# Side-chain swaps in a minibinder against TatC

The target was the preprotein translocase subunit TatC from Pseudomonadota.

Target sequence: MTGHDHHQRSERIAEEDLVEMVGRFYARVRRDALLGPVFDHGVHDWNRHLHRLVAFWSSVINGTGRYRGDPMAIHAAQAITPQMFDRWLGLWRETTMAVLDPPSAALMQERAERMADAIRRHIS

Starting minibinder sequence: MSEKERRISAALKEMVSIIEDEQKHTKNPAVKELLRDLREAVDNGATVDEVIGTTIRNLRKHPGNKGVLAVFFIMMGFLPAVFMLQ

The two are predicted to dock like this:
Amino acid sequence: MTGHDHHQRSERIAEEDLVEMVGRFYARVRRDALLGPVFDHGVHDWNRHLHRLVAFWSSVINGTGRYRGDPMAIHAAQAITPQMFDRWLGLWRETTMAVLDPPSAALMQERAERMADAIRRHIS
Amino acid sequence: MSEKERRISAALKEMVSIIEDEQKHTKNPAVKELLRDLREAVDNGATVDEVIGTTIRNLRKHPGNKGVLAVFFIMMGFLPAVFMLQ
């Protein structure tokens, strides 16, 4: 009956921290000489992209989500390099450490390393 | 299918939907092919590993394609959240 009192309030990472972390991470990515040009080819509306990314993370962690939007255009030609991959992971590590409390930073770093291991298995 | 697997599948479908919408006006045939392959994979219940494999296969198929490379790096921003579910 008290079905409204179903709060689990348990977000592992507060949405405001996600917003700050994602914002600072992608500000660094966009200025990075190696990564910036790659993202500029694929991301045409950064505010919309970051908003949807934060909403995705919040939805996955907390079970909520909403999405819709408008599109863009396209371009060409660069190979993935191990340096780009490692640079992304380095920026992720640094930004999570700077913005999140230590347990949350460690969690996000560990999950990115699981992703990295899966990617490495496919590259070799 | 377990509740965890169901949530992962839903998250992967959502990720692909966001990327499809973001790239929906693309004229890059390699990006169109990647998006088609990703959509097919997630609609058929692909795991995270299979989604990564699909993307890497497309990267190898289209070396130097900045559009495919961009999609790969865009996915790297979504995927750690999916790994939170595991």
């Amino acid at each position: 009956m008290t079905g409204h009192d179903h709060h689990q309030r348990s977000e592992r990472i507060a949405e405001e921290d996600l917003v700050e972390m994602v914002g600072r991470f992608y500000a660094r990515v966009r200025r990075d000489a190696l990564l910036g040009p790659v993202f500029d080819h694929g991301v045409h509306d950064w505010n919309r992209h970051l908003h949807r990314l934060v909403a995705f993370w919040s939805s996955v962690i907390n079970g909520t989500g909403r999405y819709r939007g408008d599109p863009m255009a396209i371009h060409a030609a660069q190979a993935i390099t191990p340096q780009m991959f490692d640079r992304w992971l380095g920026l992720w590590r640094e930004t999570t450490m700077a913005v999140l409390d230590p347990p949350s930073a460690a969690l996000m770093q560990e999950r990115a390393e699981r992703m990295a291991d899966a990617i490495r298995r496919h590259i070799s | 299918m377990s509740e965890k697997e169901r949530r992962i599948s839903a998250a992967l479908k959502e990720m692909v939907s966001i990327i499809e919408d973001e790239q929906k006006h693309t004229k890059n045939p390699a990006v169109k092919e990647l998006l088609r392959d990703l959509r097919e994979a997630v609609d058929n219940g692909a795991t995270v590993d299979e989604v990564i494999g699909t993307t890497i296969r497309n990267l190898r198929k289209h070396p130097g394609n900045k559009g495919v490379l961009a999609v790969f790096f865009i996915m790297m921003g979504f995927l750690p959240a999916v790994f939170m579910l595991q």

All structures and binding outcomes were predictions from modelled interfaces, not measurements.

## Mutant 1: P80V

With P80V in place, the target was predicted to be engaged better than by the starting design. In binder helix 4, proline had rested against target W57, W92, R111, A112 and M115. Valine kept these neighbours and also reached target W88. Its branched side chain probably filled this tryptophan-lined pocket better, and its backbone NH, which proline lacks, may have steadied the helix. This mutant became the incumbent, the design on which further swaps were made.

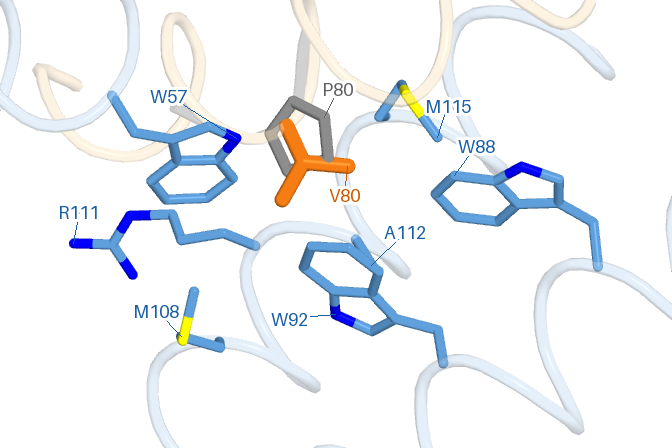
P80V among target W57, W88, W92 and M115, with the old side chain gray, the new one orange and target residues blue. In every panel, a dashed line is a polar contact in that particular model; the text follows the consensus of the predictions, so the two can differ.

## Mutant 2: D21W and D49E

Together, D21W and D49E in the binder weakened predicted binding. In helix 1, binder D21 had formed salt bridges with target R48 and R52. Tryptophan lay against target R52, G69 and D70 but offered the arginines no countercharge. In helix 3, binder E49 preserved the salt bridge to target R121 while giving up a hydrogen bond to target H122. The lost charge pairing was a plausible cause, although neither swap was tested alone.

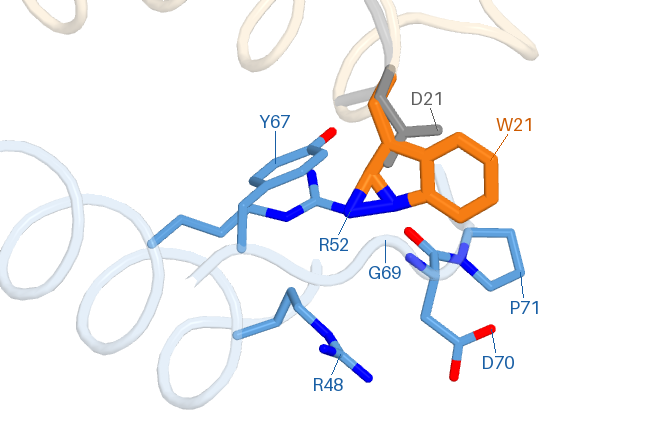
D21W beside target R48, R52, G69 and D70.

## Mutant 3: S2T

Relative to the incumbent, S2T made the modelled interaction neither appreciably stronger nor weaker. Neither small hydroxyl side chain held a lasting contact with the target from the binder's N-terminal loop. Binder F72 parted from target I80 at no evident cost. The swap was not kept.

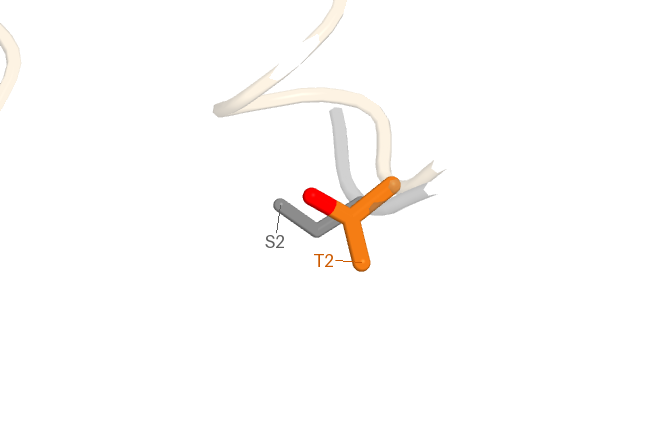
S2T, with no target residue near enough to be drawn.

## Mutant 4: P63K and N65D

Taken as a pair, P63K and N65D appeared to favor binding in the prediction. Both lay in the loop leading into binder helix 4, and neither position engaged the target consistently before or after. Elsewhere, binder F72 lost touch with target I80. The contacts did not explain the gain, which might have reflected altered loop geometry. Both swaps entered the incumbent.

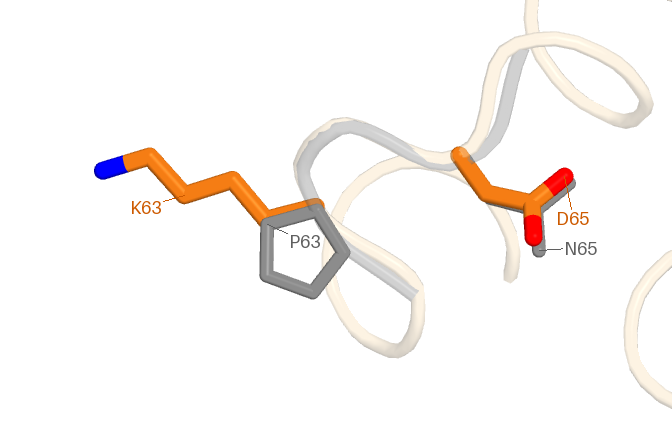
P63K and N65D, with no target residue close enough to appear.

## Mutant 5: I56K and F83N

Here I56K and F83N were examined, and predicted binding was diminished. In helix 3, binder I56 had leaned on target H122 and I123, whereas lysine only grazed H122. In helix 4, binder F83 had covered target R111, R114 and M115 and made a backbone hydrogen bond to R111. Asparagine lost that bond and merely brushed R111 and M115.

The binder also repositioned, and its I52 left target A118 and H122. Polar replacements probably removed useful nonpolar surface, which new contacts elsewhere on helix 4 did not make up for.

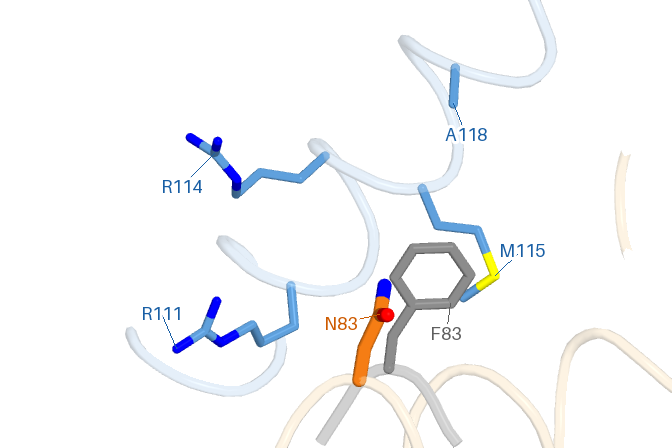
F83N near target R111, R114, M115 and A118.

## Mutant 6: M1P and K66I

M1P and K66I appeared to impair modelled binding. Binder position 1 had no regular target partner as either residue. Early in helix 4, binder K66 had touched target H41, and isoleucine added target V38, A76 and A77. However, binder F73 lost its contact with V38, so the new packing may have come at the expense of a better arrangement. Neither swap was retained.

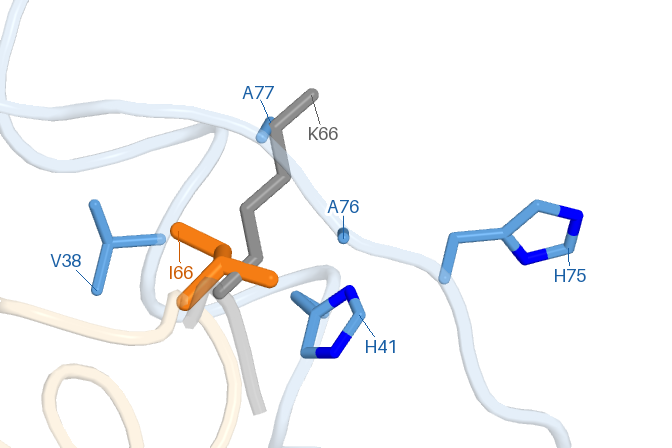
K66I beside target V38, H41, A76 and A77.

## Mutant 7: V80P and F83L

With V80P and F83L in place, the target was predicted to be engaged worse than by the incumbent. Restoring proline to binder helix 4 cost the contacts with target W88 and W92, while binder L83 kept the partners and backbone hydrogen bond of phenylalanine. Binder I18 also separated from target F56. Because P80V alone had helped, its reversal was the likelier cause, though the smaller side chain at 83 could have contributed.

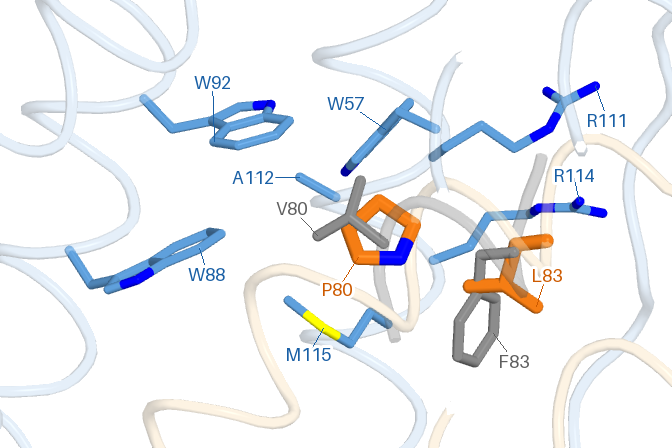
V80P and F83L with target W57, W88, W92, R111, R114 and M115.

## Mutant 8: I56Q and V80Y

I56Q and V80Y in the binder greatly weakened computed binding. Binder Q56 stayed against target H122 but no longer reached I123. Binder Y80 remained among target W57, W88 and W92 but lost R111. The binder settled differently, separating its F73 from target F85 and its I74 from target F39. Tyrosine may have been too bulky for a pocket that suited valine, although its effect could not be separated from that of the polar glutamine.

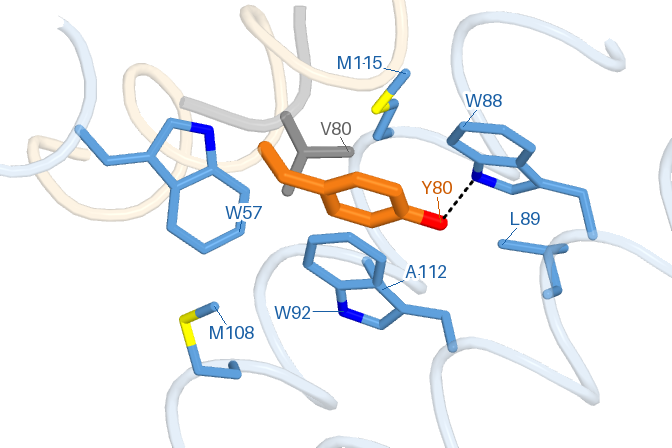
V80Y among target W57, W88, W92, A112 and M115.

## Mutant 9: F73W and V80Y

Relative to the incumbent, F73W and V80Y made the predicted interaction far weaker. In helix 4, binder F73 had occupied a hydrophobic cluster of target L35, V38, F39, M84, F85 and W88, next to the pocket holding binder V80. The mutant could not be placed reliably on the target, so its contacts were unknown. Enlarging both side chains plausibly overcrowded this face of the helix.

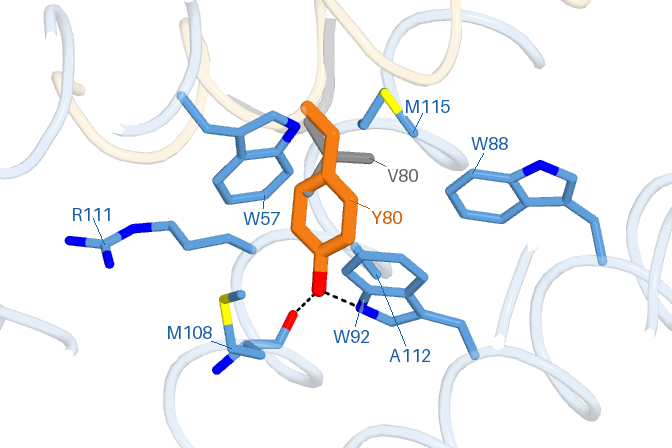
V80Y with target W57, W88, W92, R111 and M115.

## Mutant 10: A11G and E14I

Taken together, A11G and E14I appeared to disfavor binding strongly in the model. Both original residues in binder helix 1 had lain against target F56. Glycine scarcely reached that ring, while isoleucine kept the contact and added target Y67. Further along, binder I18 also gained Y67, and binder D21 stopped packing against target R52. Glycine may have loosened the helix as well as removing a useful methyl group, but the loss of charge at position 14 could also have mattered.

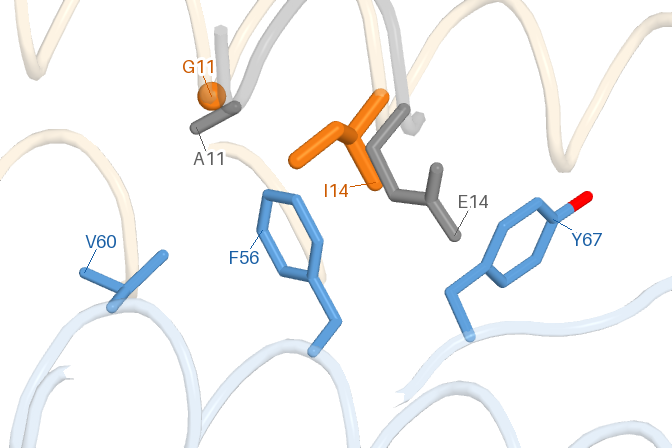
A11G and E14I near target F56, V60 and Y67.

## Mutant 11: K4R and R60K

Here K4R and R60K were examined, and predicted binding was enhanced. Position 4 in binder helix 1 formed no persistent target contact either way. In helix 3, the incumbent's R60 had hydrogen-bonded to the backbone of target H122. Lysine bonded to the backbones of both H122 and I123 and rested against I123, while binder R7 lost its bond to the backbone of target V60.

Lysine's amino group may have suited the carbonyls at this target helix end. However, arginine had made the same contacts in the starting design, and neither swap was isolated. Both were carried into the new incumbent.

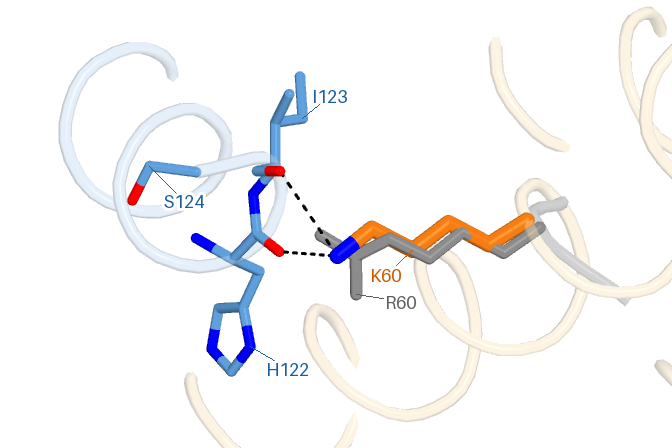
R60K beside target H122, I123 and S124.

## Mutant 12: I52L and L69G

I52L and L69G appeared to impair modelled binding severely. In helix 3, binder L52 retained target A118 and I119 but lost H122, against which binder D49 also ceased to pack. In helix 4, binder L69 had contacted target V38 and M84, whereas glycine only skimmed target I80. Removing the leucine probably left a hydrophobic gap and a more flexible helix, and the altered branching at 52 may have added to the cost.

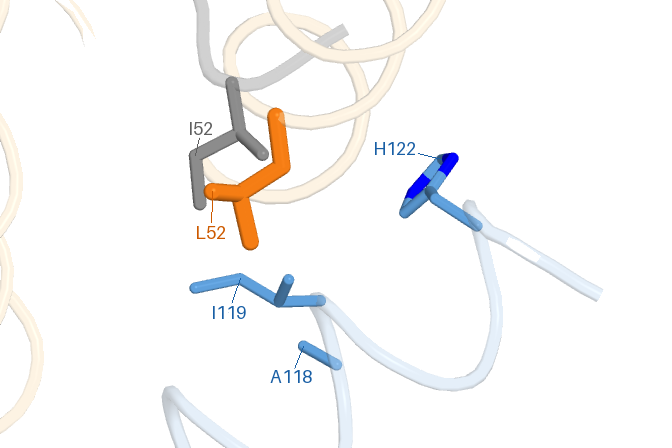
I52L with target A118, I119 and H122.

## Mutant 13: G77L and A81F

With G77L and A81F in place, the target was predicted to be engaged far worse than by the incumbent. In helix 4, the backbone of binder G77 had hydrogen-bonded to target W57, and binder A81 had sat against target F56 and W57. Leucine lost that bond and reached target Y26, L53 and W92, while phenylalanine added target L18, L53 and M108.

Meanwhile, binder D49 lost its salt bridge to target R121, and binder F73 and I74 lost target V38 and G42, respectively. The added bulk probably prevented the helix from seating properly.

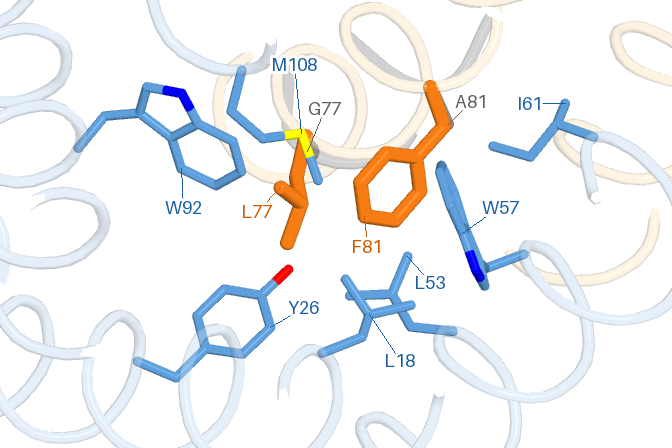
G77L and A81F among target L18, Y26, L53, W57, W92 and M108.

## Mutant 14: M1P and K66I

Introduced into a binder that now carried K4R and R60K, M1P and K66I sharply weakened predicted binding. Position 1 again had no stable partner. Binder I66 added target V38 to the H41 contact made by lysine, and binder F73 again lost V38. This recurrence suggested that isoleucine competed with F73 for the same surface, although the contacts did not clearly explain the larger penalty.

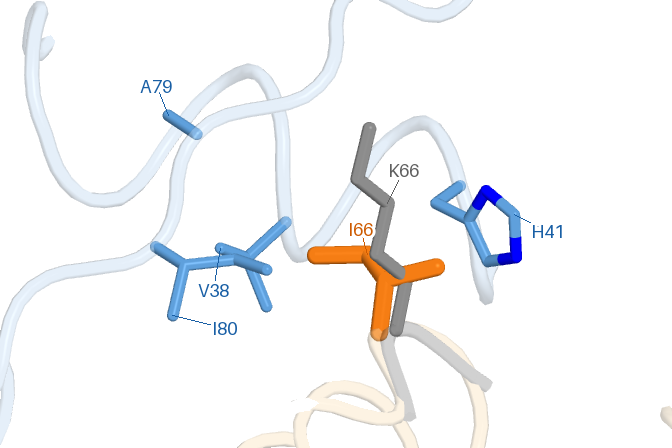
K66I near target V38, H41, A79 and I80.

## Mutant 15: M1P and Q86E

Relative to the incumbent, M1P and Q86E left the computed interaction about as strong. Binder P1 still made no lasting contact. At the binder's C terminus, Q86 had made a backbone hydrogen bond to target R111, whereas glutamate only brushed target R111 and R114. Binder F83 also stopped packing against R111. Attraction between glutamate and the arginines may have offset these losses. The tolerance of M1P here pointed to K66I as the likelier liability in the earlier pairs. The incumbent was unchanged.

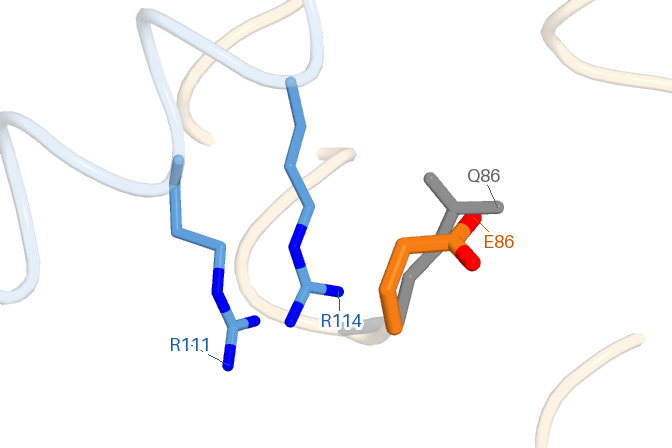
Q86E beside target R111 and R114.

## Mutant 16: F73K and M84V

Taken together, F73K and M84V appeared to disfavor binding heavily in the prediction. Binder F73 had filled the hydrophobic cluster around target F39, F85 and W88, while binder M84, late in helix 4, had spanned target W57, Y67, L107 and R111. No trustworthy arrangement of the mutant complex emerged. Burying a lysine charge would be expected to be costly, and valine lacks methionine's reach, but their shares remained unresolved.

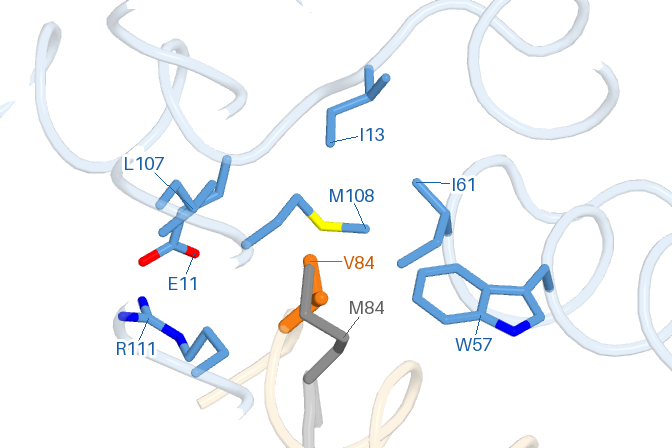
Binder M84V with target W57, L107, M108 and R111.

## Mutant 17: D49L and A70M

Here D49L and A70M were examined, and modelled binding was diminished. In helix 3, binder L49 kept the backbone hydrogen bond to target H122 but lost aspartate's other contacts with it and the salt bridge to target R121. In helix 4, binder M70 extended beyond alanine's partner, target V38, to F39 and G42, while binder K66 lost target H41 and binder F73 lost V38. Lost polar pairing, crowding near V38 or both could have been responsible.

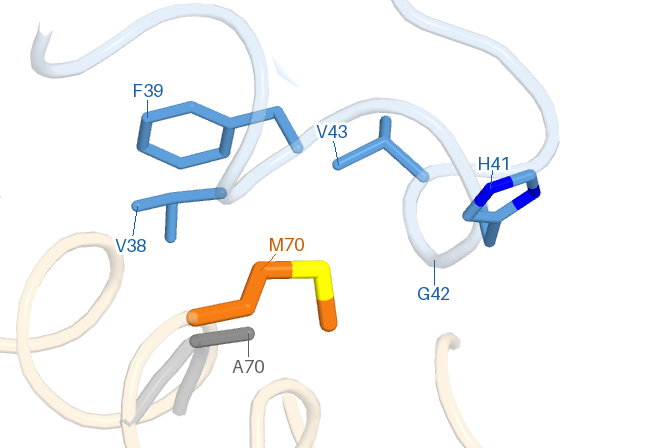
A70M beside target V38, F39, H41 and G42.

## The final design

Mutant 11 was the best design overall. It carried K4R, R60K, P63K, N65D and P80V and was predicted to bind far better than the starting design, through a confidently modelled interface.

Final sequence: MSERERRISAALKEMVSIIEDEQKHTKNPAVKELLRDLREAVDNGATVDEVIGTTIRNLKKHKGDKGVLAVFFIMMGFLVAVFMLQ

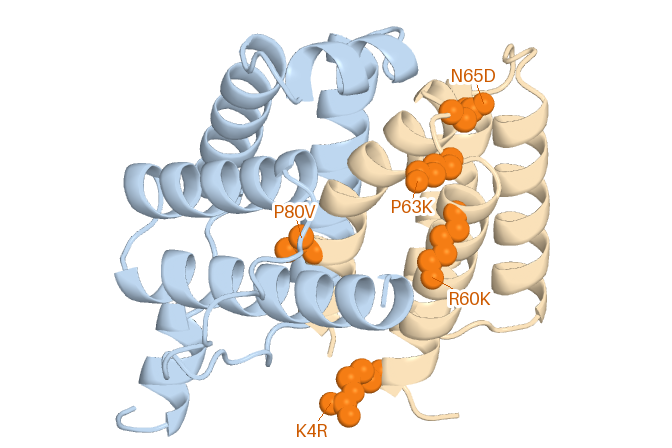
The final complex, with the target pale blue, the binder pale orange and side chains that differ from the start as orange spheres.

## What TatC asked of a binder

The predictions favored a hydrophobic binder helix 4 with side chains sized to their sites. Valine at 80, facing target W57, W88 and W92, was the only gain traced to a single swap. The other preferences were inferred from paired swaps: leucine at 69, phenylalanine at 73 and 83, methionine at 84, and small residues at 70, 77 and 81.

On the flanks, the models favored acidic binder residues opposite target arginines, with D21 meeting R48 and R52, and D49 meeting R121. Binder A11, E14, M15 and I18 surrounded target F56. Binder I52 and I56 supplied branched nonpolar surface near target I119, H122 and I123, and binder K60 donated hydrogen bonds to the adjacent target backbone.

Predicted binding suffered in mutants with proline or tyrosine at binder position 80, bulk at 77 and 81, glycine at 11 or 69, isoleucine at 66, polar residues at 56, 73 or 83, or hydrophobic replacements for the salt-bridging aspartates. Overall, the predictions favored preserving the close fit of helix 4 and its flanking charge pairs over reaching additional target residues with larger side chains.